# Minibinder mutations against a monotreme pentraxin

The target is a pentraxin family member from Monotremata.

Target sequence: MEILLPLLLLSVASSTAVQEAINLGGKVFIFPRTSSDSYVTLSPQLDKALRNLTVCLRAYSDLNRPYSLFSLATQGNSNDVLLFKEAGSAVFSVSIGGETVYYTVKETYPAPRQYCFTWESASGLVQLFLDGNPLVRKGLQKGYSVSRGARIILGQDQDSWGGGFKEKKSFVGEIGDVFMWDSVLTLDQIRAVDSGGITSPNFLNWYEMTYEEKGSVVTAPHMWY

Starting binder: MSDDEIREERRRNQRLLAAARRALQDLLDDDDGGESKRDRQRKKFFRPLIKEYEDTEYDFRNR

In silico complex, binder last:
Amino acid sequence: MEILLPLLLLSVASSTAVQEAINLGGKVFIFPRTSSDSYVTLSPQLDKALRNLTVCLRAYSDLNRPYSLFSLATQGNSNDVLLFKEAGSAVFSVSIGGETVYYTVKETYPAPRQYCFTWESASGLVQLFLDGNPLVRKGLQKGYSVSRGARIILGQDQDSWGGGFKEKKSFVGEIGDVFMWDSVLTLDQIRAVDSGGITSPNFLNWYEMTYEEKGSVVTAPHMWY
Amino acid sequence: MSDDEIREERRRNQRLLAAARRALQDLLDDDDGGESKRDRQRKKFFRPLIKEYEDTEYDFRNR
């Protein structure tokens, strides 16, 4: 009987529609105001422990207060992977496993900026890149492993898995071109991220993103150039 | 360094000091909520940074 096939296809079609991977090329998430209830969840393409990682994103904000740029929590640590702006345009931090390194950089005018950071468990080396330019390598969490079960959030800093948001740390501005790998990219690969000629991202891919917007977040074409 | 360049450097230092003070104030406002390891590290980073900016401002005032 053929009735069973239509029911199966309908069920699968519904699941496929709910699991939409969207090509966000040319677009950004806009976080229009300080809040504790506006954020985006990103669903990674893999659910695995991480011993190596690269995260890249592009962001534009004129906030002078601290805010979160990329928040990955696990059950074991709400700050398991965090890119955070600590003060003005001059201080950024990268956290792995709740341990933090800091970068004091040259103050810049508000403008869209590419951020990438890498971490390698075997060496414990972290490195931040601003607009493709490497900063000094720093030591963090040698031998550590970021557990599976990641909850990845843009726009808020997680004080607990999937929650604990405080508006004083919320992002206001635009974020796009979010990519993540379970490997450490070379400098040449990081510089290629802007041109779209990158090695296939296998953890987060802006061109095949599964995501959910909450609160006042808006997806719109970017005006970066 | 010209007088204009000295004034611009002082203004930059004042902006950096204000931003660092705001960041530390936010940390202190959360002090009674159970201080995390990350919050301890952030305080340990900001206190000496603020002191450096304050000392620089004192030096500018006494030029």
């Amino acid at each position: 009987m053929e009735i069973l096939l239509p029911l199966l296809l309908l069920s699968v079609a519904s699941s496929t529609a709910v699991q939409e991977a969207i090509n966000l090329g040319g677009k950004v998430f806009i976080f229009p105001r300080t809040s504790s209830d506006s954020y985006v969840t990103l669903s990674p393409q893999l659910d695995k422990a991480l011993r190596n990682l690269t995260v890249c994103l592009r962001a534009y904000s004129d906030l002078n207060r601290p805010y979160s740029l990329f928040s990955l929590a696990t059950q074991g640590n709400s700050n398991d992977v965090l890119l955070f702006k600590e003060a003005g345009s001059a201080v950024f931090s990268v956290s792995i496993g709740g341990e933090t390194v800091y970068y004091t950089v040259k103050e810049t005018y508000p403008a869209p900026r590419q951020y990438c950071f890498t971490w390698e468990s075997a060496s414990g080396l972290v490195q931040l890149f601003l607009d493709g330019n490497p900063l000094v390598r720093k030591g963090l969490q040698k031998g550590y492993s970021v557990s599976r079960g990641a909850r990845i959030i843009l726009g808020q800093d997680q004080d607990s898995w999937g929650g604990g948001f405080k508006e004083k740390k919320s992002f206001v501005g635009e974020i796009g071109d979010v990519f993540m790998w379970d490997s450490v990219l070379t400098l040449d690969q990081i510089r290629a991220v802007d041109s779209g000629g990158i090695t296939s991202p296998n953890f987060l891919n802006w061109y095949e993103m599964t995501y959910e917007e909450k609160g006042s977040v808006v997806t719109a074409p970017h005006m970066w150039y | 360094m010209s007088d204009d360049e000295i004034r611009e450097e002082r203004r930059r230092n004042q902006r950096l000091l204000a931003a660092a003070r705001r960041a530390l104030q936010d940390l202190l406002d959360d002090d009674d909520g159970g201080e995390s390891k990350r919050d301890r590290q952030r305080k340990k980073f900001f206190r000496p940074l603020i002191k450096e900016y304050e000392d620089t401002e004192y030096d500018f005032r006494n030029r």

All structures and binding effects described here are computed predictions, not measurements.

## Both helices at the target surface

When p.Ala19Val is put into the starting binder, predicted affinity for the target falls. In helix 1, Ala19 rests against target Ala87, and valine also reaches Gly88 of the same loop. The branched side chain may fit this close approach poorly, although the contacts show no clear penalty.

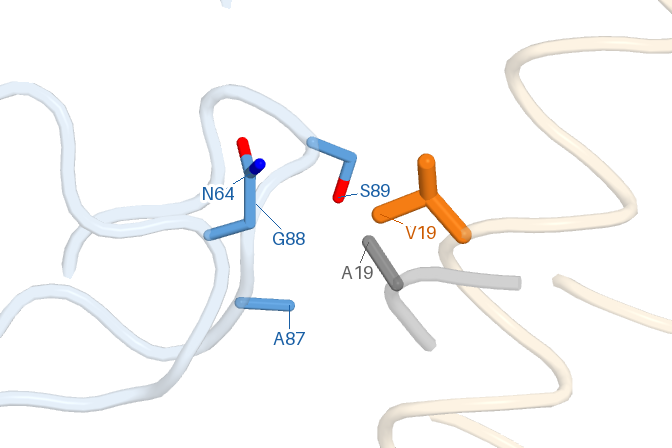
The p.Ala19Val site with target Asn64, Ala87, Gly88 and Ser89, showing the old side chain in gray, the new one in orange and target residues in blue. Each close-up shows one of several predicted models, with close polar atoms joined by dashes; the discussion ignores those that don't recur across predictions.

Engineered into the starting binder, p.Arg42Ala is predicted to preserve binding. Arg42, in helix 2, lies against target Phe84 and forms a salt bridge with Glu86, whereas alanine keeps only the backbone hydrogen bond to target Tyr102. Binder Arg38 leaves its former partners to take over both lost contacts, which may explain the tolerance.

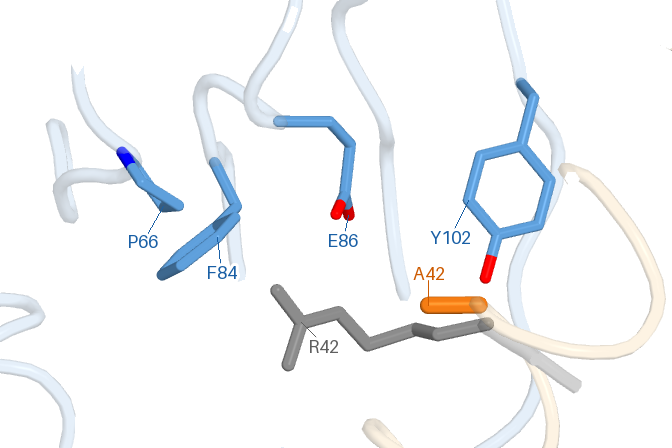
The p.Arg42Ala site with target Pro66, Phe84, Glu86 and Tyr102.

Following p.Arg38Val, the binder is predicted to bind more strongly. This helix 2 arginine contacts target Asn79 and Leu82 and pairs with Asp157, but also sits near the positive Lys169. Valine nestles against target Asn79 and Gly98, while binder Asp39 gains a salt bridge to Lys169 and binder Gln41 a hydrogen bond to the Gly98 backbone. A compact, uncharged side chain may relieve repulsion and help its neighbors settle, though binder Arg42 now lies near Lys169. This mutant becomes the running best.

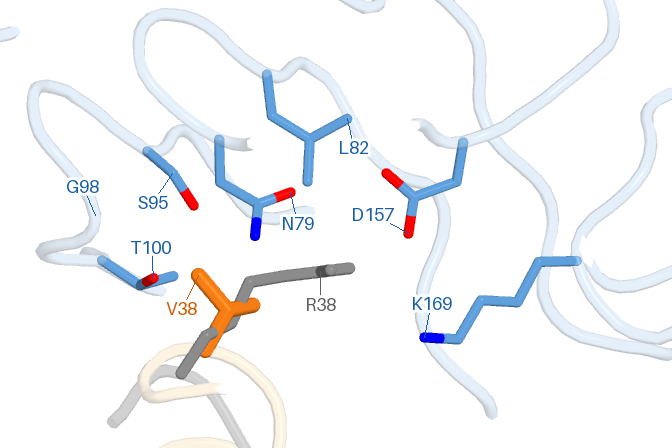
The p.Arg38Val site with target Asn79, Leu82, Ser95, Gly98, Thr100, Asp157 and Lys169.

## The N-terminal part of helix 1

With p.Asp4Glu in the binder, predicted affinity holds. Neither residue makes a lasting target contact, and the negative charge is conserved. The mutation is not kept.

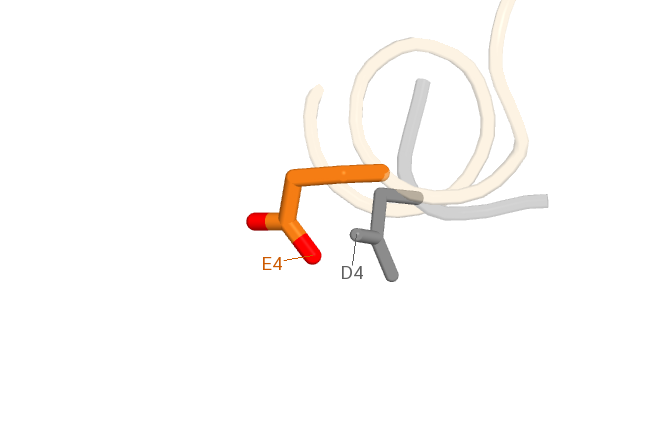
The p.Asp4Glu site, with no target residue close enough to be drawn.

Engineered into the running best, p.Asn13Tyr sharply loosens predicted binding. Neither side chain engages the target steadily, yet binder Asp26 loses its salt bridge to target Lys168, and binder Gln41 loses a hydrogen bond to target Thr100. The bulky ring may disturb the arrangement of the helices, but no local contact explains the drop.

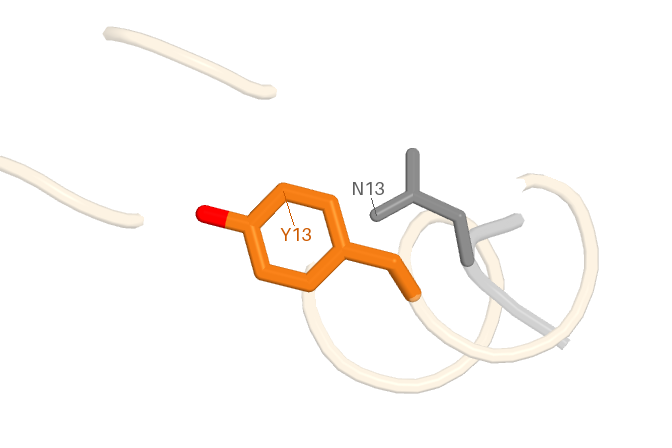
The p.Asn13Tyr site, with no target residue close enough to be drawn.

## Facing the target's Ala87 loop

Following p.Ala19Val, now alongside Val38, the binder is predicted to bind more weakly. Alanine here lies against target Gly88, while valine meets Ala87 instead, and binder Arg15 loses its salt bridge to target Glu107. The extra bulk may nudge helix 1 out of position, and Ala19 stays.

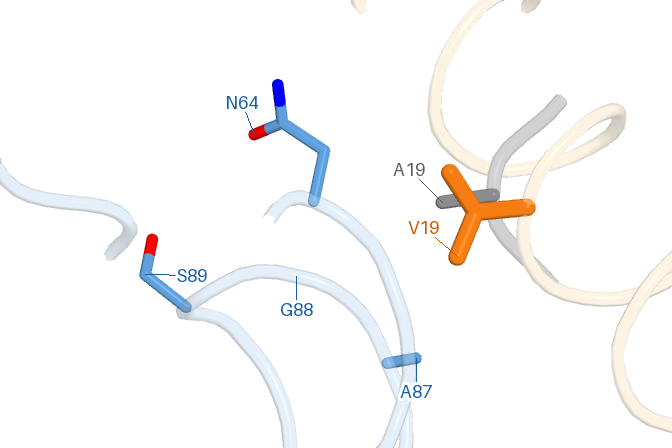
The p.Ala19Val site in the Val38 background, with target Asn64, Ala87, Gly88 and Ser89.

When p.Phe46Leu is put into the binder, predicted affinity rises. The helix 2 phenylalanine presses against target Glu86 and Ala87, whereas leucine only grazes Ala87. Binder Arg12 replaces Arg15 as the partner of target Glu107 and hydrogen-bonds to Ser89, and binder Asp26 settles against target Lys168. A smaller hydrophobic residue may let the helices seat better around the loop. The mutation joins Val38 in the running best.

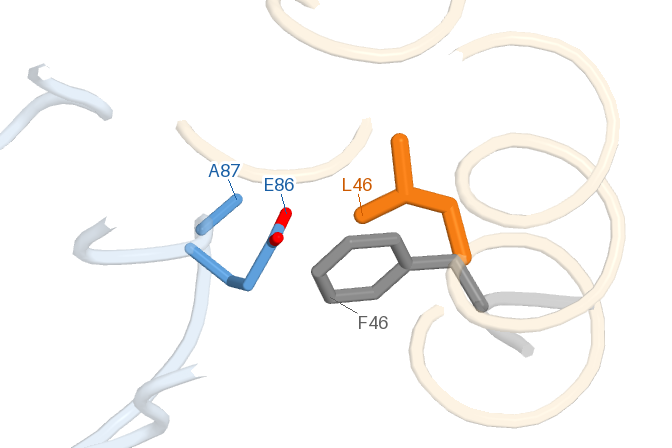
The p.Phe46Leu site with target Glu86 and Ala87.

## The polar contacts of helix 1

Engineered into the running best, p.Asp26Ser leaves predicted binding about the same. Serine gives up the salt bridge to target Lys168 and scarcely reaches that residue. Binder Arg15 reclaims target Glu107 from Arg12, and binder Arg22 hydrogen-bonds to the target Asn64 backbone, so rearrangement may offset the loss. Asp26 is retained.

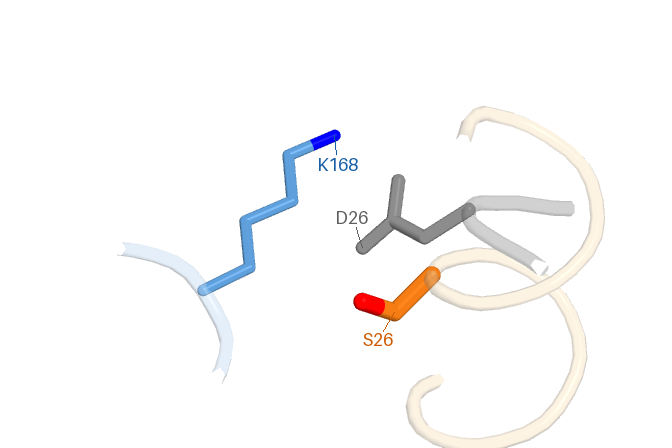
The p.Asp26Ser site with target Lys168.

Following p.Arg12Lys, the binder is expected to bind about as strongly as before. Arginine bonds to target Ser89 and Glu107, while lysine keeps the charge but only brushes Glu107. These polar contacts appear to contribute little, and the running best is unchanged.

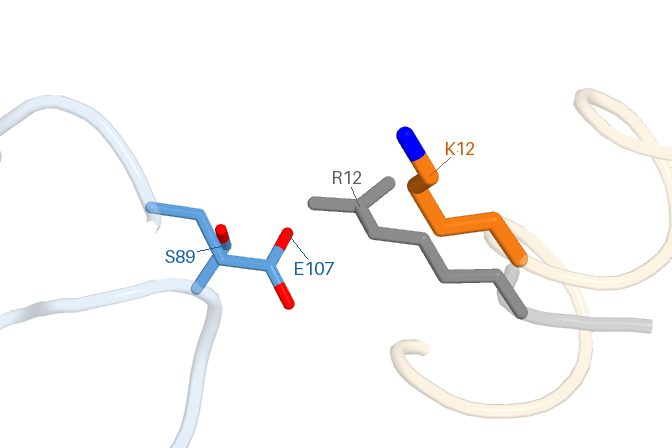
The p.Arg12Lys site with target Ser89 and Glu107.

With p.Ala20Lys in the binder, predicted affinity falls. Alanine just touches target Ala87, whereas lysine lies against Asn64 and Gly88 and forms a salt bridge with Glu107. The binder shifts on the target, and its Arg12 and Leu16 lose their hold on target Ser89. The new contacts apparently do not repay that displacement, so the mutation is dropped.

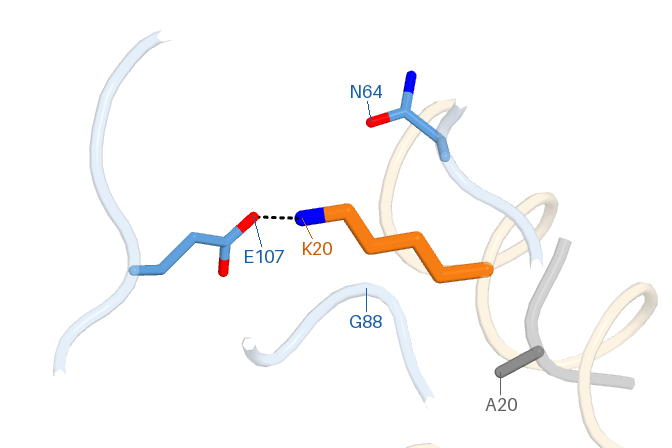
The p.Ala20Lys site with target Asn64, Gly88 and Glu107, the old binder overlaid on the new pose.

## Around target residues 87 to 89

Engineered into the running best, p.Leu49Val is predicted to preserve binding. This helix 2 leucine only skims target Ala87 and Gly88, and the shorter valine makes no lasting contact. Little seems to rest on so light a touch, and Leu49 stays.

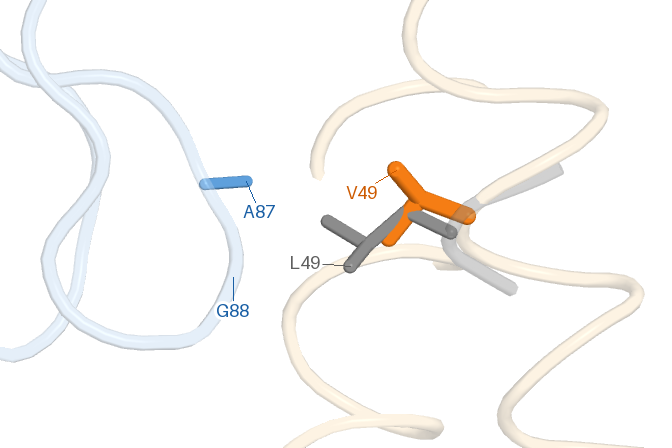
The p.Leu49Val site with target Ala87 and Gly88.

Following p.Arg12Asn, modelled binding is about as strong as before. Asparagine loses both the hydrogen bond to target Ser89 and the salt bridge to Glu107, suggesting that even the positive charge is dispensable here. The mutation is not carried forward.

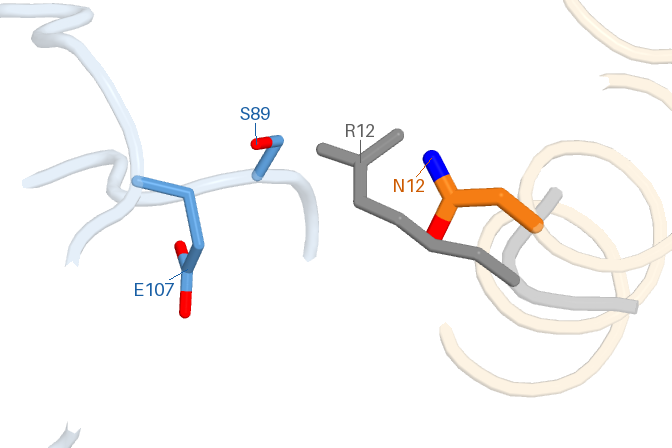
The p.Arg12Asn site with target Ser89 and Glu107.

When p.Leu46Lys is put into the binder, predicted affinity falls steeply. Leucine makes only slight contact with target Ala87, yet the lysine mutant cannot be placed on the target with confidence. Position 46 may need a nonpolar side chain to support the binder's own packing, though no reliable contacts are available to confirm this. Leu46 remains.

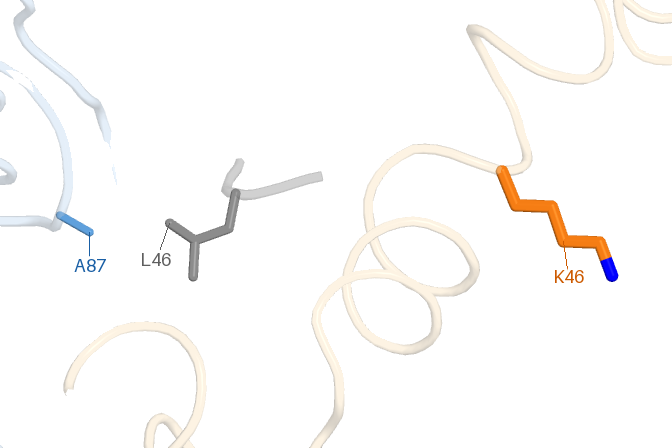
The p.Leu46Lys site with target Ala87, the mutant overlaid on the earlier design's pose.

## Along helix 1 and the start of helix 2

Engineered together into the running best, p.Asp26Glu and p.Val38Met loosen predicted binding. Glutamate loses the salt bridge to target Lys168, while methionine contacts the same target residues as valine, Asn79 and Gly98. Serine at position 26 loses that bridge without evident cost, which casts some suspicion on the longer methionine, but neither mutation is isolated. Both are discarded.

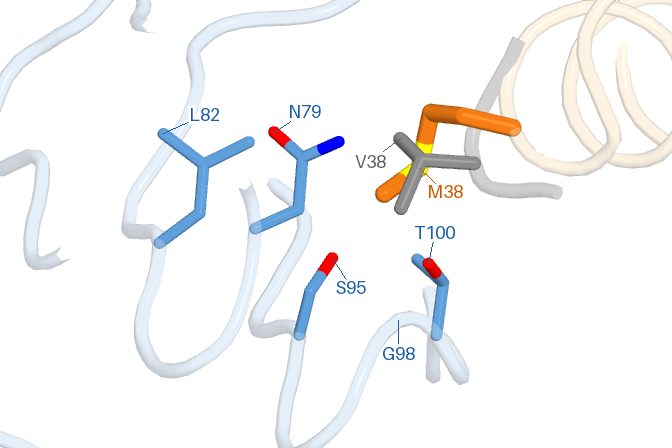
The p.Val38Met site of the double mutant, with target Asn79, Leu82, Ser95, Gly98 and Thr100.

Following p.Ala19Val and p.Arg22Ala together, the binder is predicted to bind more strongly. Ala19 only grazes target Asn64 and Ala87, whereas valine sits against Asn64, and binder Asp30 gains a salt bridge to target Lys166. Position 22 has no steady target contact before or after. Valine is unfavorable in the earlier backgrounds, so Leu46 or the removal of Arg22 may accommodate it, or p.Arg22Ala may supply the gain itself. Neither mutation can be credited alone, and both enter the running best.

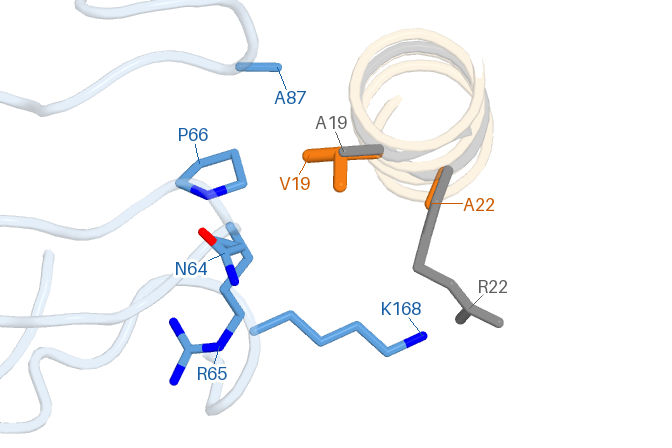
The p.Ala19Val and p.Arg22Ala sites with target Asn64, Arg65, Pro66, Ala87 and Lys168.

With p.Arg11Ala in the binder, predicted affinity holds. Neither residue at this helix 1 position engages the target steadily, so the charge appears unimportant to the interface. The mutation is not kept.

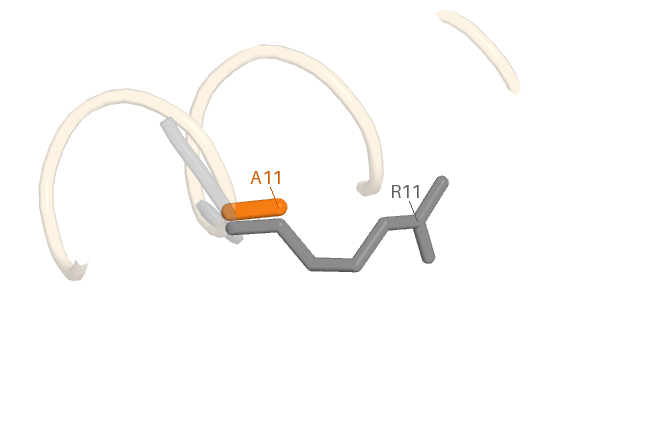
The p.Arg11Ala site, with no target residue close enough to be drawn.

## The interface as a whole

The best design overall carries p.Ala19Val, p.Arg22Ala, p.Arg38Val and p.Phe46Leu. It is predicted to bind far more strongly than the starting binder, with a confidently modelled interface.

Final binder: MSDDEIREERRRNQRLLAVARAALQDLLDDDDGGESKVDRQRKKFLRPLIKEYEDTEYDFRNR

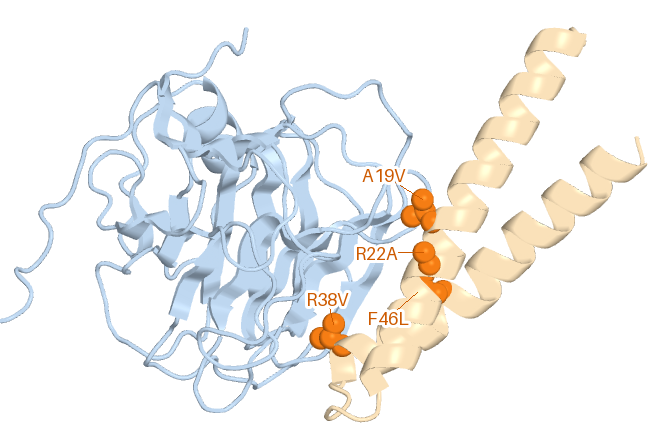
The final complex, with the target in pale blue, the binder in pale orange and side chains that differ from the start as orange spheres.

On helix 2, the predictions favor a compact, uncharged residue at position 38, against target Asn79 and Gly98, and leucine over phenylalanine or lysine at position 46. Binder Gln41 hydrogen-bonds to target Glu99 and Thr100, Phe45 covers target Val91 and Tyr102, and Tyr53 meets target Gly88 and Ser89, although no mutant tests these three. On helix 1, small or aliphatic residues face the target loops: Leu16 against Gly88 and Ser89, Val19 against Asn64, and alanine at position 20. Val19 is favored only in the company of Ala22 and Leu46.

Complementary charges complete the modelled interface. Binder Asp26, Asp30 and Asp39 pair with target Lys168, Lys166 and Lys169, respectively, and binder Arg12, Lys37 and Arg42 with target Glu107, Glu99 and Glu86. The bridges from positions 12, 26 and 42 can each be lost with little predicted cost, so fit appears to matter more than any one of them. The predictions disfavor lysine at binder positions 20 and 46, tyrosine at 13, and the combination of Glu26 with Met38.